The target is prefoldin subunit 6: MADLPAQYQSLQSELESFIIARQKLETQLQENKIVMDEFEQLVDETKVYKLTGNVLLPVEQDEARSNVEKRLEFIQSEITKCEKNIKQKQEELEKVRAEIIKMRG

The starting antibody Fv, with its heavy chain (HC) and light chain (LC) each numbered sequentially: VH: QVQLQESGPGLVKPSETLSLTCTVSGFSVSLYASHWVRQAPGKGLEWLGVIYYSGNTAYNTPFTSRLTISVDTSKNQFSLKLSSVTAADTAVYYCAREDLFVLDHWGQGTLVTVSS VL: EIVLTQSPDFQSVTPKEKVTITCRASQSVRSYLHWYQQKPDQSPKLLIKHALILASGIPSRFSGSGSGTDFTLTINSLEAEDAATYYCQQEYDDLSTFGQGTKLEIK

The two are predicted to dock like this:
């Protein structure tokens, strides 16, 4: 039987790393949501300027909006992956705890 | 700095559900097992139950039908719900953190009185 | 269920004396027994873990001994600040239990 207390500490350290990673991704998600909220508040007044001054602003706003939407999707996907890793490590940690209890008996 | 703080209504009517929340700081609820312990006035400590890292729970035998412990990782909190309360459930309720079998940090406790 | 029985329930003590509190388990808990101190109007505080090991910050006048079913908490030279209720706790199996408590008061 390997050193179960050392295994427990190693898994706990790995779990903490995933928790920190998830927190960083959550921060990135909130930052990008603020940018998306700005785009949702925009009124399409720049379409008028496009017709009179050869302004590509409405097209560039749509592309920027699409880029932010893609980043939001990516960040959310990475958060989901982190959450799965966290759950798996929590289950492994509980198993090692249970193995320690079994060695007592 | 590791801290735990209980919160919730101090007065609950008989037959209703007692609901408490433990807000923690200085650590993640996802990383430690979390316990509830209570103490009736003038009496000793009574272990109620635990929620483990996986979300699995274990409850003290008298409470298996009335007690629910849950965790909210986004708020860094865990909670207690005790249904169908009577005057016998009047107590100070403590939340506590377990670091591998030992309750190393406790909240300050909150008194819940069950009275009409 | 593992029942922990403490003795005495209450003890009035003089400063500087040696105090002994016992905890007896209804079945063996090996070394998986912990001691907590609860001062009046305060939450419990971890005192001794695994029957023998002082928790961080606990004065050396506290010590623990025993294994299996019989455990002892000793205060070698009581200070006034040690007036408190002391609880043993077992975590040998999945269903943790506490002893009924031993209250120490200063004469």
């Amino acid at each position: 039987m390997a050193d179960l207390p050392a295994q427990y500490q190693s898994l706990q350290s790995e779990l903490e790393s995933f928790i920190i990673a998830r927190q960083k991704l959550e921060t990135q998600l909130q930052e990008n949501k603020i940018v998306m909220d700005e785009f949702e508040q925009l009124v399409d007044e720049t379409k008028v300027y496009k017709l009179t001054g050869n302004v590509l602003l409405p097209v560039e706003q749509d592309e920027a909006r699409s880029n932010v939407e893609k980043r939001l999707e990516f960040i959310q996907s990475e958060i989901t992956k982190c959450e799965k890793n966290i759950k798996q490590k929590q289950e492994e940690l509980e198993k090692v705890r249970a193995e320690i209890i079994k060695m007592r008996g | 700095q590791v801290q735990l703080q209980e919160s919730g209504p101090g007065l609950v009517k008989p037959s209703e559900t007692l609901s408490l929340t433990c807000t923690v700081s200085g650590f993640s609820v996802s990383l430690y097992a979390s316990h509830w312990v209570r103490q009736a006035p003038g009496k000793g400590l009574e272990w109620l139950g635990v929620i483990y890292y996986s979300g699995n729970t274990a409850y003290n035998t008298p409470f298996t039908s009335r007690l629910t412990i849950s965790v909210d990782t986004s708020k860094n909190q865990f909670s207690l719900k005790l249904s169908s309360v009577t005057a016998a459930d009047t107590a100070v309720y403590y939340c506590a953190r377990e670091d591998l079998f030992v309750l190393d940090h406790w909240g300050q406790g909150t008194l819940v009185t069950v009275s009409s | 269920e593992i029942v922990l029985t403490q003795s005495p329930d209450f003890q009035s003590v003089t400063p500087k004396e040696k105090v002994t509190i016992t905890c007896r388990a209804s079945q063996s808990v090996r070394s998986y027994l912990h001691w907590y101190q609860q001062k009046p109007d305060q939450s419990p505080k971890l005192l001794i873990k695994h029957a023998l090991i002082l928790a961080s910050g606990i004065p050396s006048r506290f010590s623990g001994s025993g294994s299996g079913t019989d455990f002892t908490l000793t205060i070698n030279s009581l200070e006034a600040e040690d007036a408190a209720t002391y609880y043993c706790q077992q975590e040998y199996d999945d269903l943790s239990t506490f002893g009924q408590g031993t209250k120490l008061e200063i004469k």

All structures and outcomes here are computed predictions, without experimental confirmation.

## Variant 1: HC D99Q

Following HC D99Q, the binder is predicted to hold the target more tightly. The aspartate in CDR-H3 only grazes target Q12, whereas glutamine hydrogen-bonds to it, probably helped by its longer reach. HC Y53 loses its contact with target R97, but the variant still becomes the current lead.

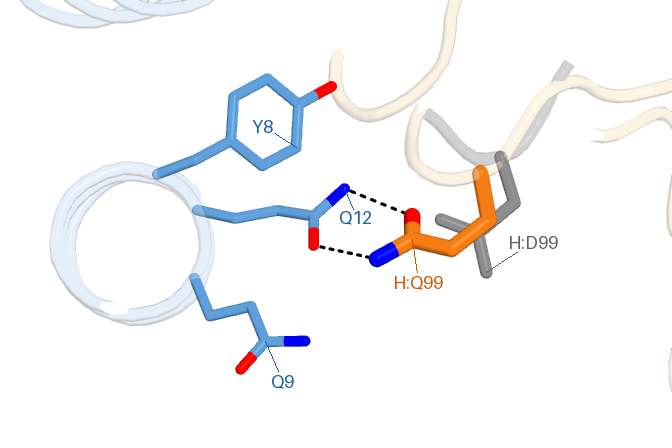
HC D99Q beside target Y8, Q9 and Q12, with the old side chain in gray, the new one in orange and target residues in blue. In every panel, a dashed line is a polar contact in that particular model; the text counts only contacts that most of the models share.

## Variant 2: HC Y32N + HC Q99S

There is reason to expect that HC Y32N + HC Q99S makes binding weaker. HC position 32 skims target Q12 with either side chain, while the short serine at 99 gives up the hydrogen bond to Q12. That loss is a plausible cause, though removing the aromatic ring may also matter. Neither edit is kept.

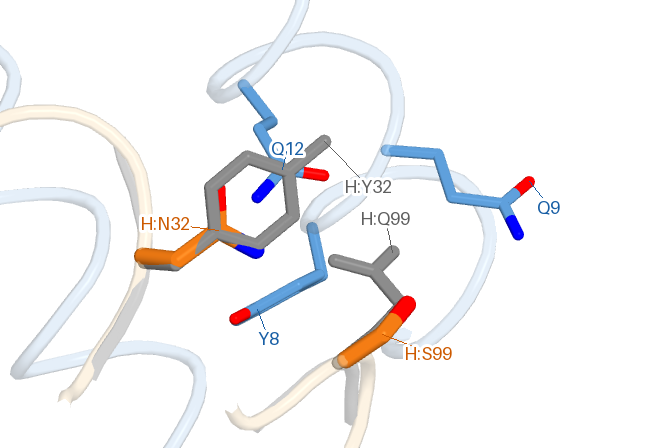
HC Y32N + HC Q99S near target Y8, Q9 and Q12.

## Variant 3: HC Y53R + LC E91R

Adding HC Y53R + LC E91R should make binding much weaker. In the current lead, HC Y53 hydrogen-bonds to target Y8 and lies against Y8, Q90, L93 and E94, while LC E91 forms a salt bridge with target R104. The variant cannot be placed reliably on the target and is dropped. Lost ring packing and repulsion from R104 are both possible causes.

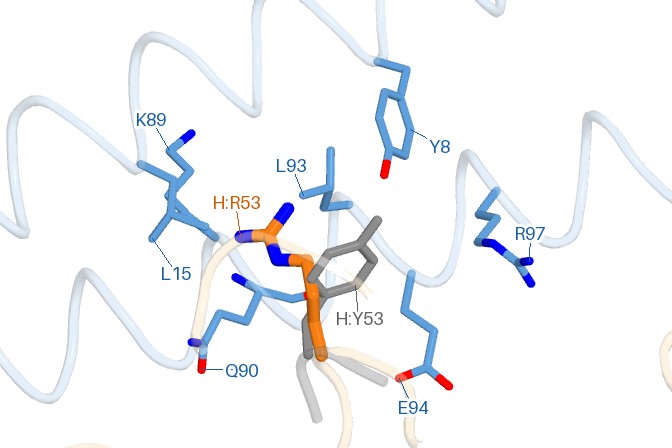
HC Y53R, laid onto the current lead's pose, among target Y8, Q90, L93 and E94.

## Variant 4: LC L52S + LC Y92F

With LC L52S + LC Y92F, the binder is predicted to bind more tightly. LC Y92 only brushes target R104 and G105, whereas phenylalanine settles against R104, and LC R30 stops packing there. LC position 52 has no lasting target contact before or after. This comparison cannot separate the edits, and both enter the current lead.

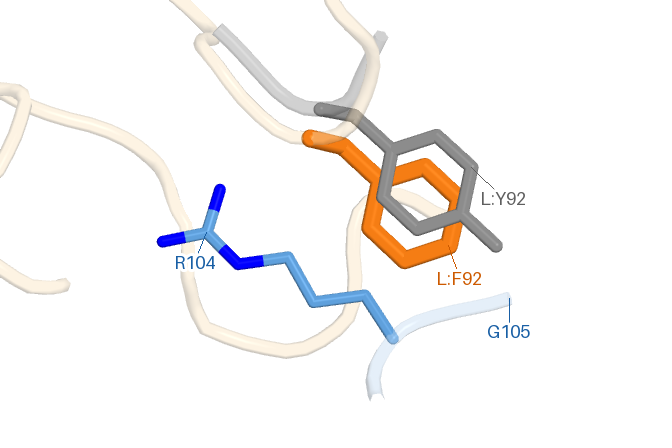
LC Y92F beside target R104 and G105.

## Variant 5: LC Y32H

We can expect LC Y32H to make binding much weaker. The CDR-L1 tyrosine rests against target R104. Histidine keeps that contact and even adds a hydrogen bond, so the local contacts do not readily explain the drop. The smaller ring may seat the binder differently, since HC L31 loses its backbone hydrogen bond to target Q12 and HC L100 leaves target Q9. Tyrosine stays.

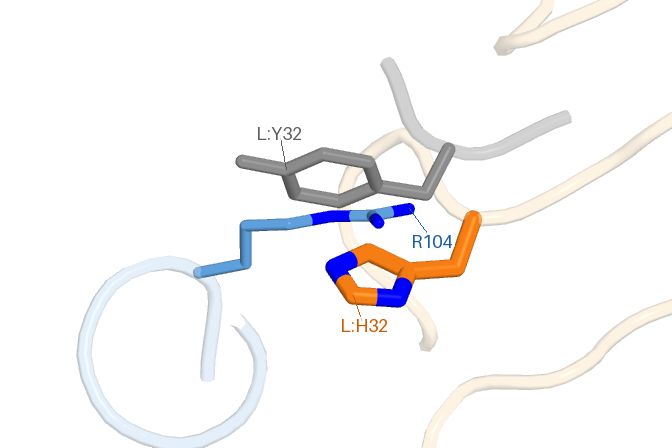
LC Y32H next to target R104.

## Variant 6: LC F92Y

Adding LC F92Y should leave binding about the same. The restored tyrosine lies against target R104, as phenylalanine does, and hydrogen-bonds to its backbone. Since either ring serves, the gain in variant 4 may owe more to LC L52S, for reasons the contacts do not reveal. The current lead keeps LC F92.

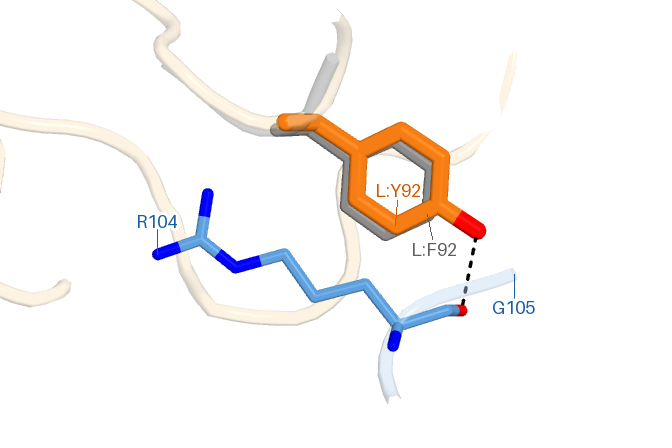
LC F92Y beside target R104 and G105.

## Variant 7: LC Y32Q + LC E91W

Following LC Y32Q + LC E91W, the binder is predicted to bind far less tightly. The pair removes both the ring that supports target R104 and the carboxylate that balances its charge. No dependable pose emerges, so blaming these losses is an inference from the old contacts. Both edits are discarded.

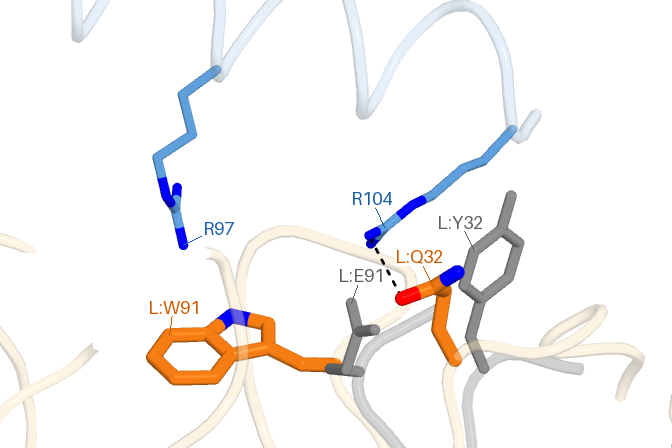
LC Y32Q + LC E91W with target R97 and R104.

## Variant 8: LC E91H

There is reason to expect that LC E91H makes binding much weaker. Histidine preserves the backbone hydrogen bond to target R104 but loses the salt bridge, and HC L100 again parts from target Q9. As a lone edit, it suggests that the negative charge at LC 91 matters greatly. The glutamate is retained.

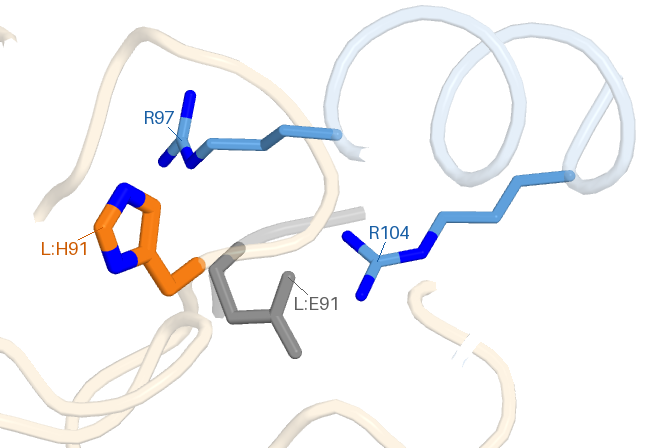
LC E91H with target R97 and R104.

## Variant 9: HC L31K + LC Y32N

Adding HC L31K + LC Y32N should weaken binding sharply. HC L31 nestles among target Q12, L15, E16 and I19, a partly hydrophobic patch that may suit lysine poorly. The LC edit again takes the tyrosine away from target R104. The complex is too uncertain to show new contacts, and neither edit goes forward.

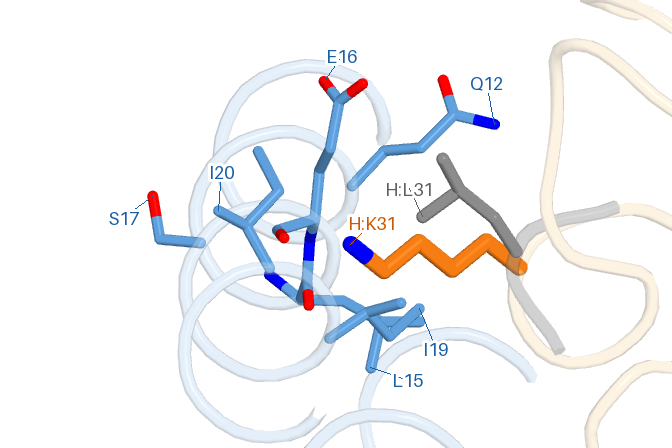
HC L31K, laid onto the current lead's pose, near target Q12, L15, E16 and I19.

## Variant 10: HC L31W + HC Y52K

After HC L31W + HC Y52K, the binder is expected to bind far less tightly. Tryptophan keeps most of the leucine's contacts but no longer packs against target Q12. HC Y52 lies against target R97 and hydrogen-bonds to it, whereas lysine, touching target E94 and R97, loses that bond and brings positive charge beside the arginine. Repulsion, bulk or both could be responsible. The current lead stands.

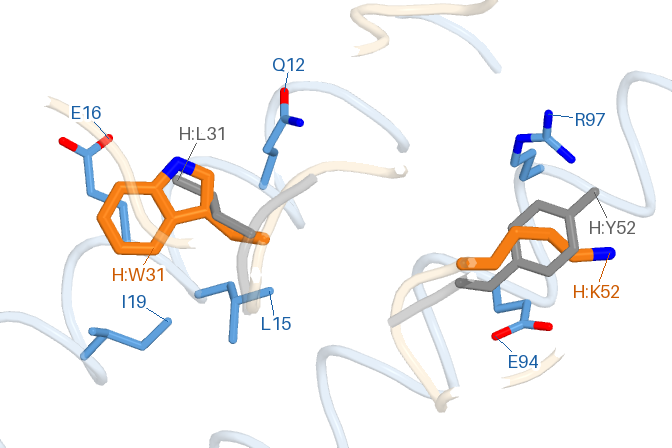
HC L31W + HC Y52K with target Q12, L15, I19, E94 and R97.

## Variant 11: HC S30R + HC A33L

We can expect HC S30R + HC A33L to make binding stronger. Arginine trades the serine's contact with target I19 for packing against I86 and a salt bridge to E83, despite the nearby positive charges of target R22 and K87. Leucine reaches target R97, which alanine does not.

The neighbors adjust too. HC L100 gains contact with target P5 and I100, while HC Y52 stops packing against target R97 and HC N56 loses its hydrogen bond to target E94. Either longer side chain may supply the gain, and both join the current lead.

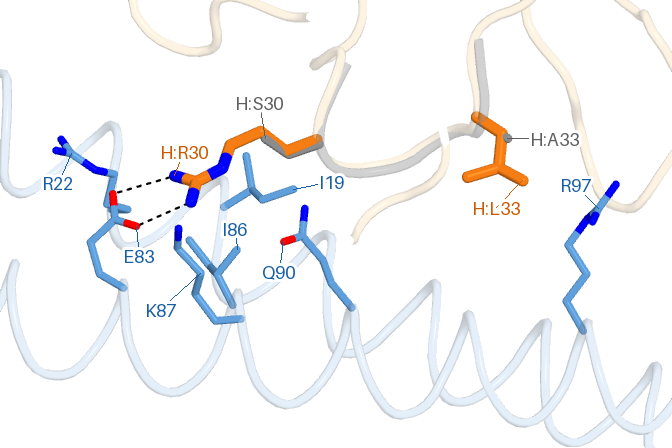
HC S30R + HC A33L with target I19, R22, E83, I86, K87 and R97.

## Variant 12: HC Y53F

Adding HC Y53F should make little difference to binding. Without the hydroxyl, the hydrogen bond to target Y8 disappears, but the ring still sits against target Q90, L93 and E94. The ring therefore seems to be the useful part. The current lead retains tyrosine.

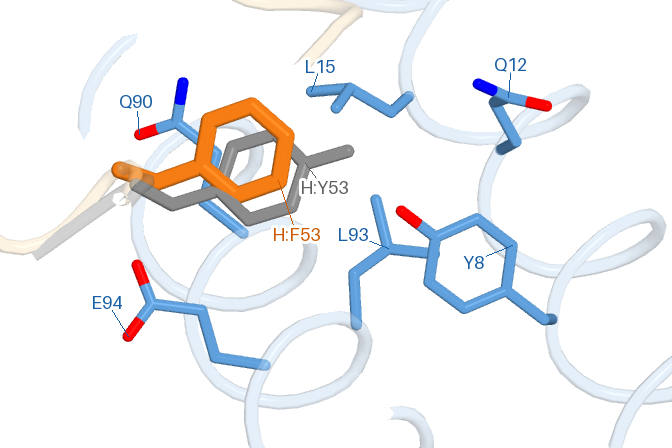
HC Y53F among target Y8, Q90, L93 and E94.

## Variant 13: LC D94E

Following LC D94E, the binder is predicted to bind about as tightly as the current lead. Aspartate forms a salt bridge with target R97 and touches I101, while glutamate makes no persistent contact. This bridge appears dispensable, perhaps because HC E98 also pairs with R97. The edit is not kept.

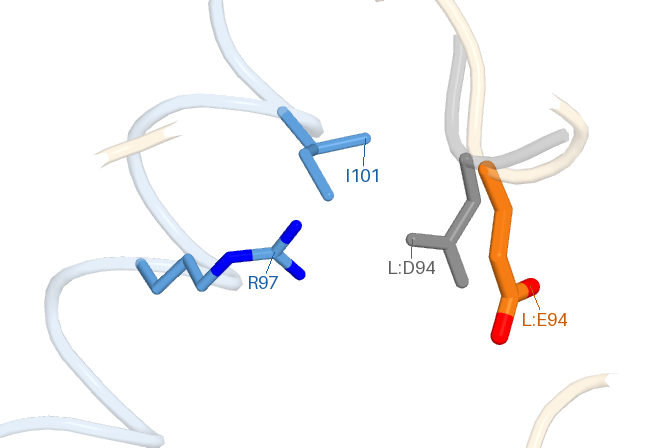
LC D94E near target R97 and I101.

## Variant 14: HC S54K + LC R30E

There is reason to expect that HC S54K + LC R30E makes binding neither stronger nor weaker. Lysine replaces the serine's side-chain hydrogen bond to target E94 with a salt bridge and packing. LC position 30 only grazes target R104 with either charge. Exposed salt bridges often gain little over hydration, though the edits could also offset each other. Neither is adopted.

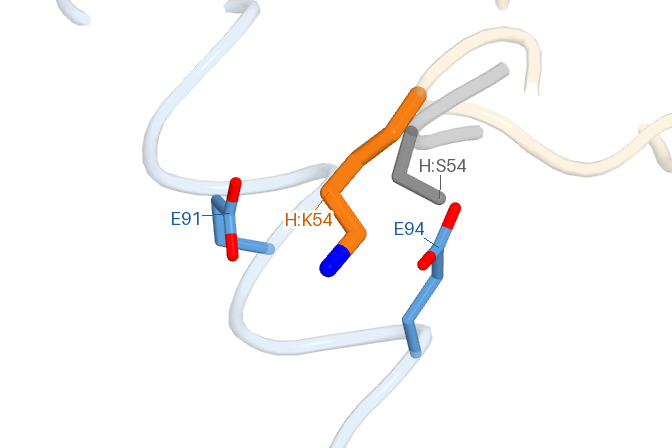
HC S54K beside target E91 and E94.

## Variant 15: LC L95K

Adding LC L95K should leave binding essentially unchanged. Neither side chain at this CDR-L3 position stays in touch with the target, which probably explains why a new charge is tolerated. The current lead keeps leucine.

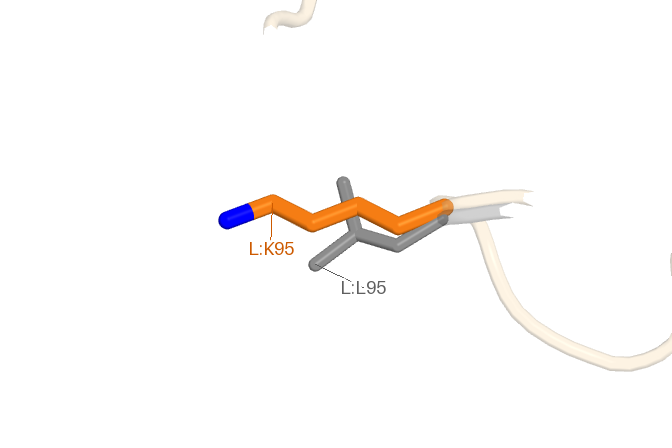
LC L95K, with no target residue close enough to be drawn.

## Variant 16: HC L33V + HC L100T

With HC L33V + HC L100T, predicted binding roughly matches that of the current lead. Valine hardly reaches target R97, and threonine gives up the leucine's packing against target P5, Y8 and I100, merely brushing Y8. Renewed packing of HC Y52 against target R97 and HC Y53 against target Y8 may compensate. The edits are left out.

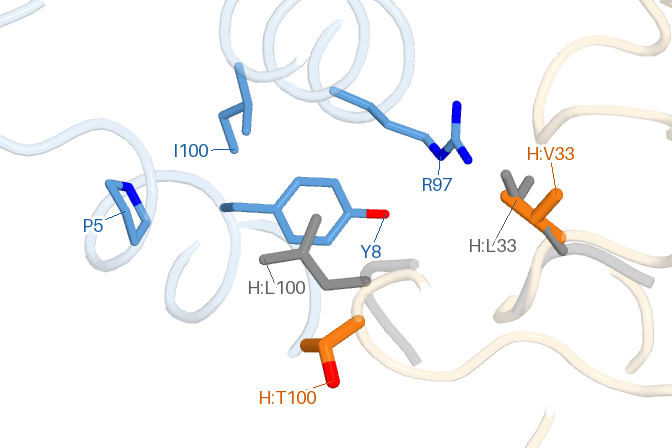
HC L33V + HC L100T with target P5, Y8, R97 and I100.

## The resulting design and the target's preferences

The best design overall is variant 11, which carries HC S30R + HC A33L + HC D99Q + LC L52S + LC Y92F and is predicted to bind far more tightly than the start.

Its sequence: VH: QVQLQESGPGLVKPSETLSLTCTVSGFSVRLYLSHWVRQAPGKGLEWLGVIYYSGNTAYNTPFTSRLTISVDTSKNQFSLKLSSVTAADTAVYYCAREQLFVLDHWGQGTLVTVSS VL: EIVLTQSPDFQSVTPKEKVTITCRASQSVRSYLHWYQQKPDQSPKLLIKHASILASGIPSRFSGSGSGTDFTLTINSLEAEDAATYYCQQEFDDLSTFGQGTKLEIK

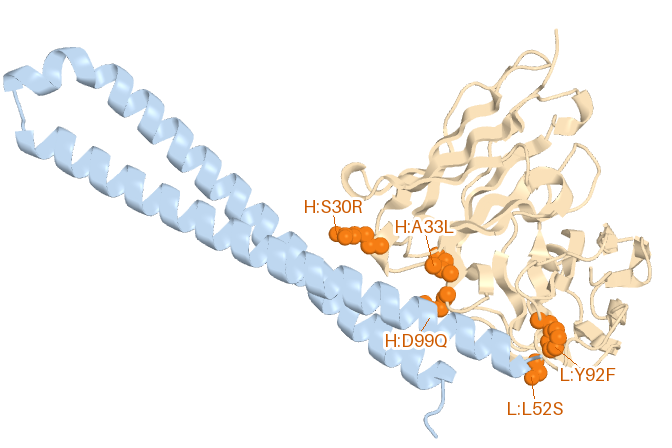
The whole final complex, with the target in pale blue, the binder in pale orange and side chains that differ from the start as orange spheres.

The predictions most clearly favor a glutamate at LC 91 and a tyrosine at LC 32, giving target R104 an opposite charge and a broad ring to rest on. Beside them, LC 92 can be phenylalanine or tyrosine.

Along the target's helices, they favor glutamine at HC 99 to hydrogen-bond with target Q12, and accept either tyrosine or phenylalanine at HC 53 against target Q90, L93 and E94. Paired edits give less direct support to leucine at HC 31, against target L15 and I19, and to HC R30 together with HC L33, reaching target E83 and R97. Serine at LC 52 may help indirectly.

The predictions argue against histidine at LC 32 or LC 91 and, less certainly, against positive charge at HC 31, 52 or 53 or at LC 91, and a bulky tryptophan at HC 31. An added hydrogen bond or salt bridge does not by itself ensure tighter predicted binding.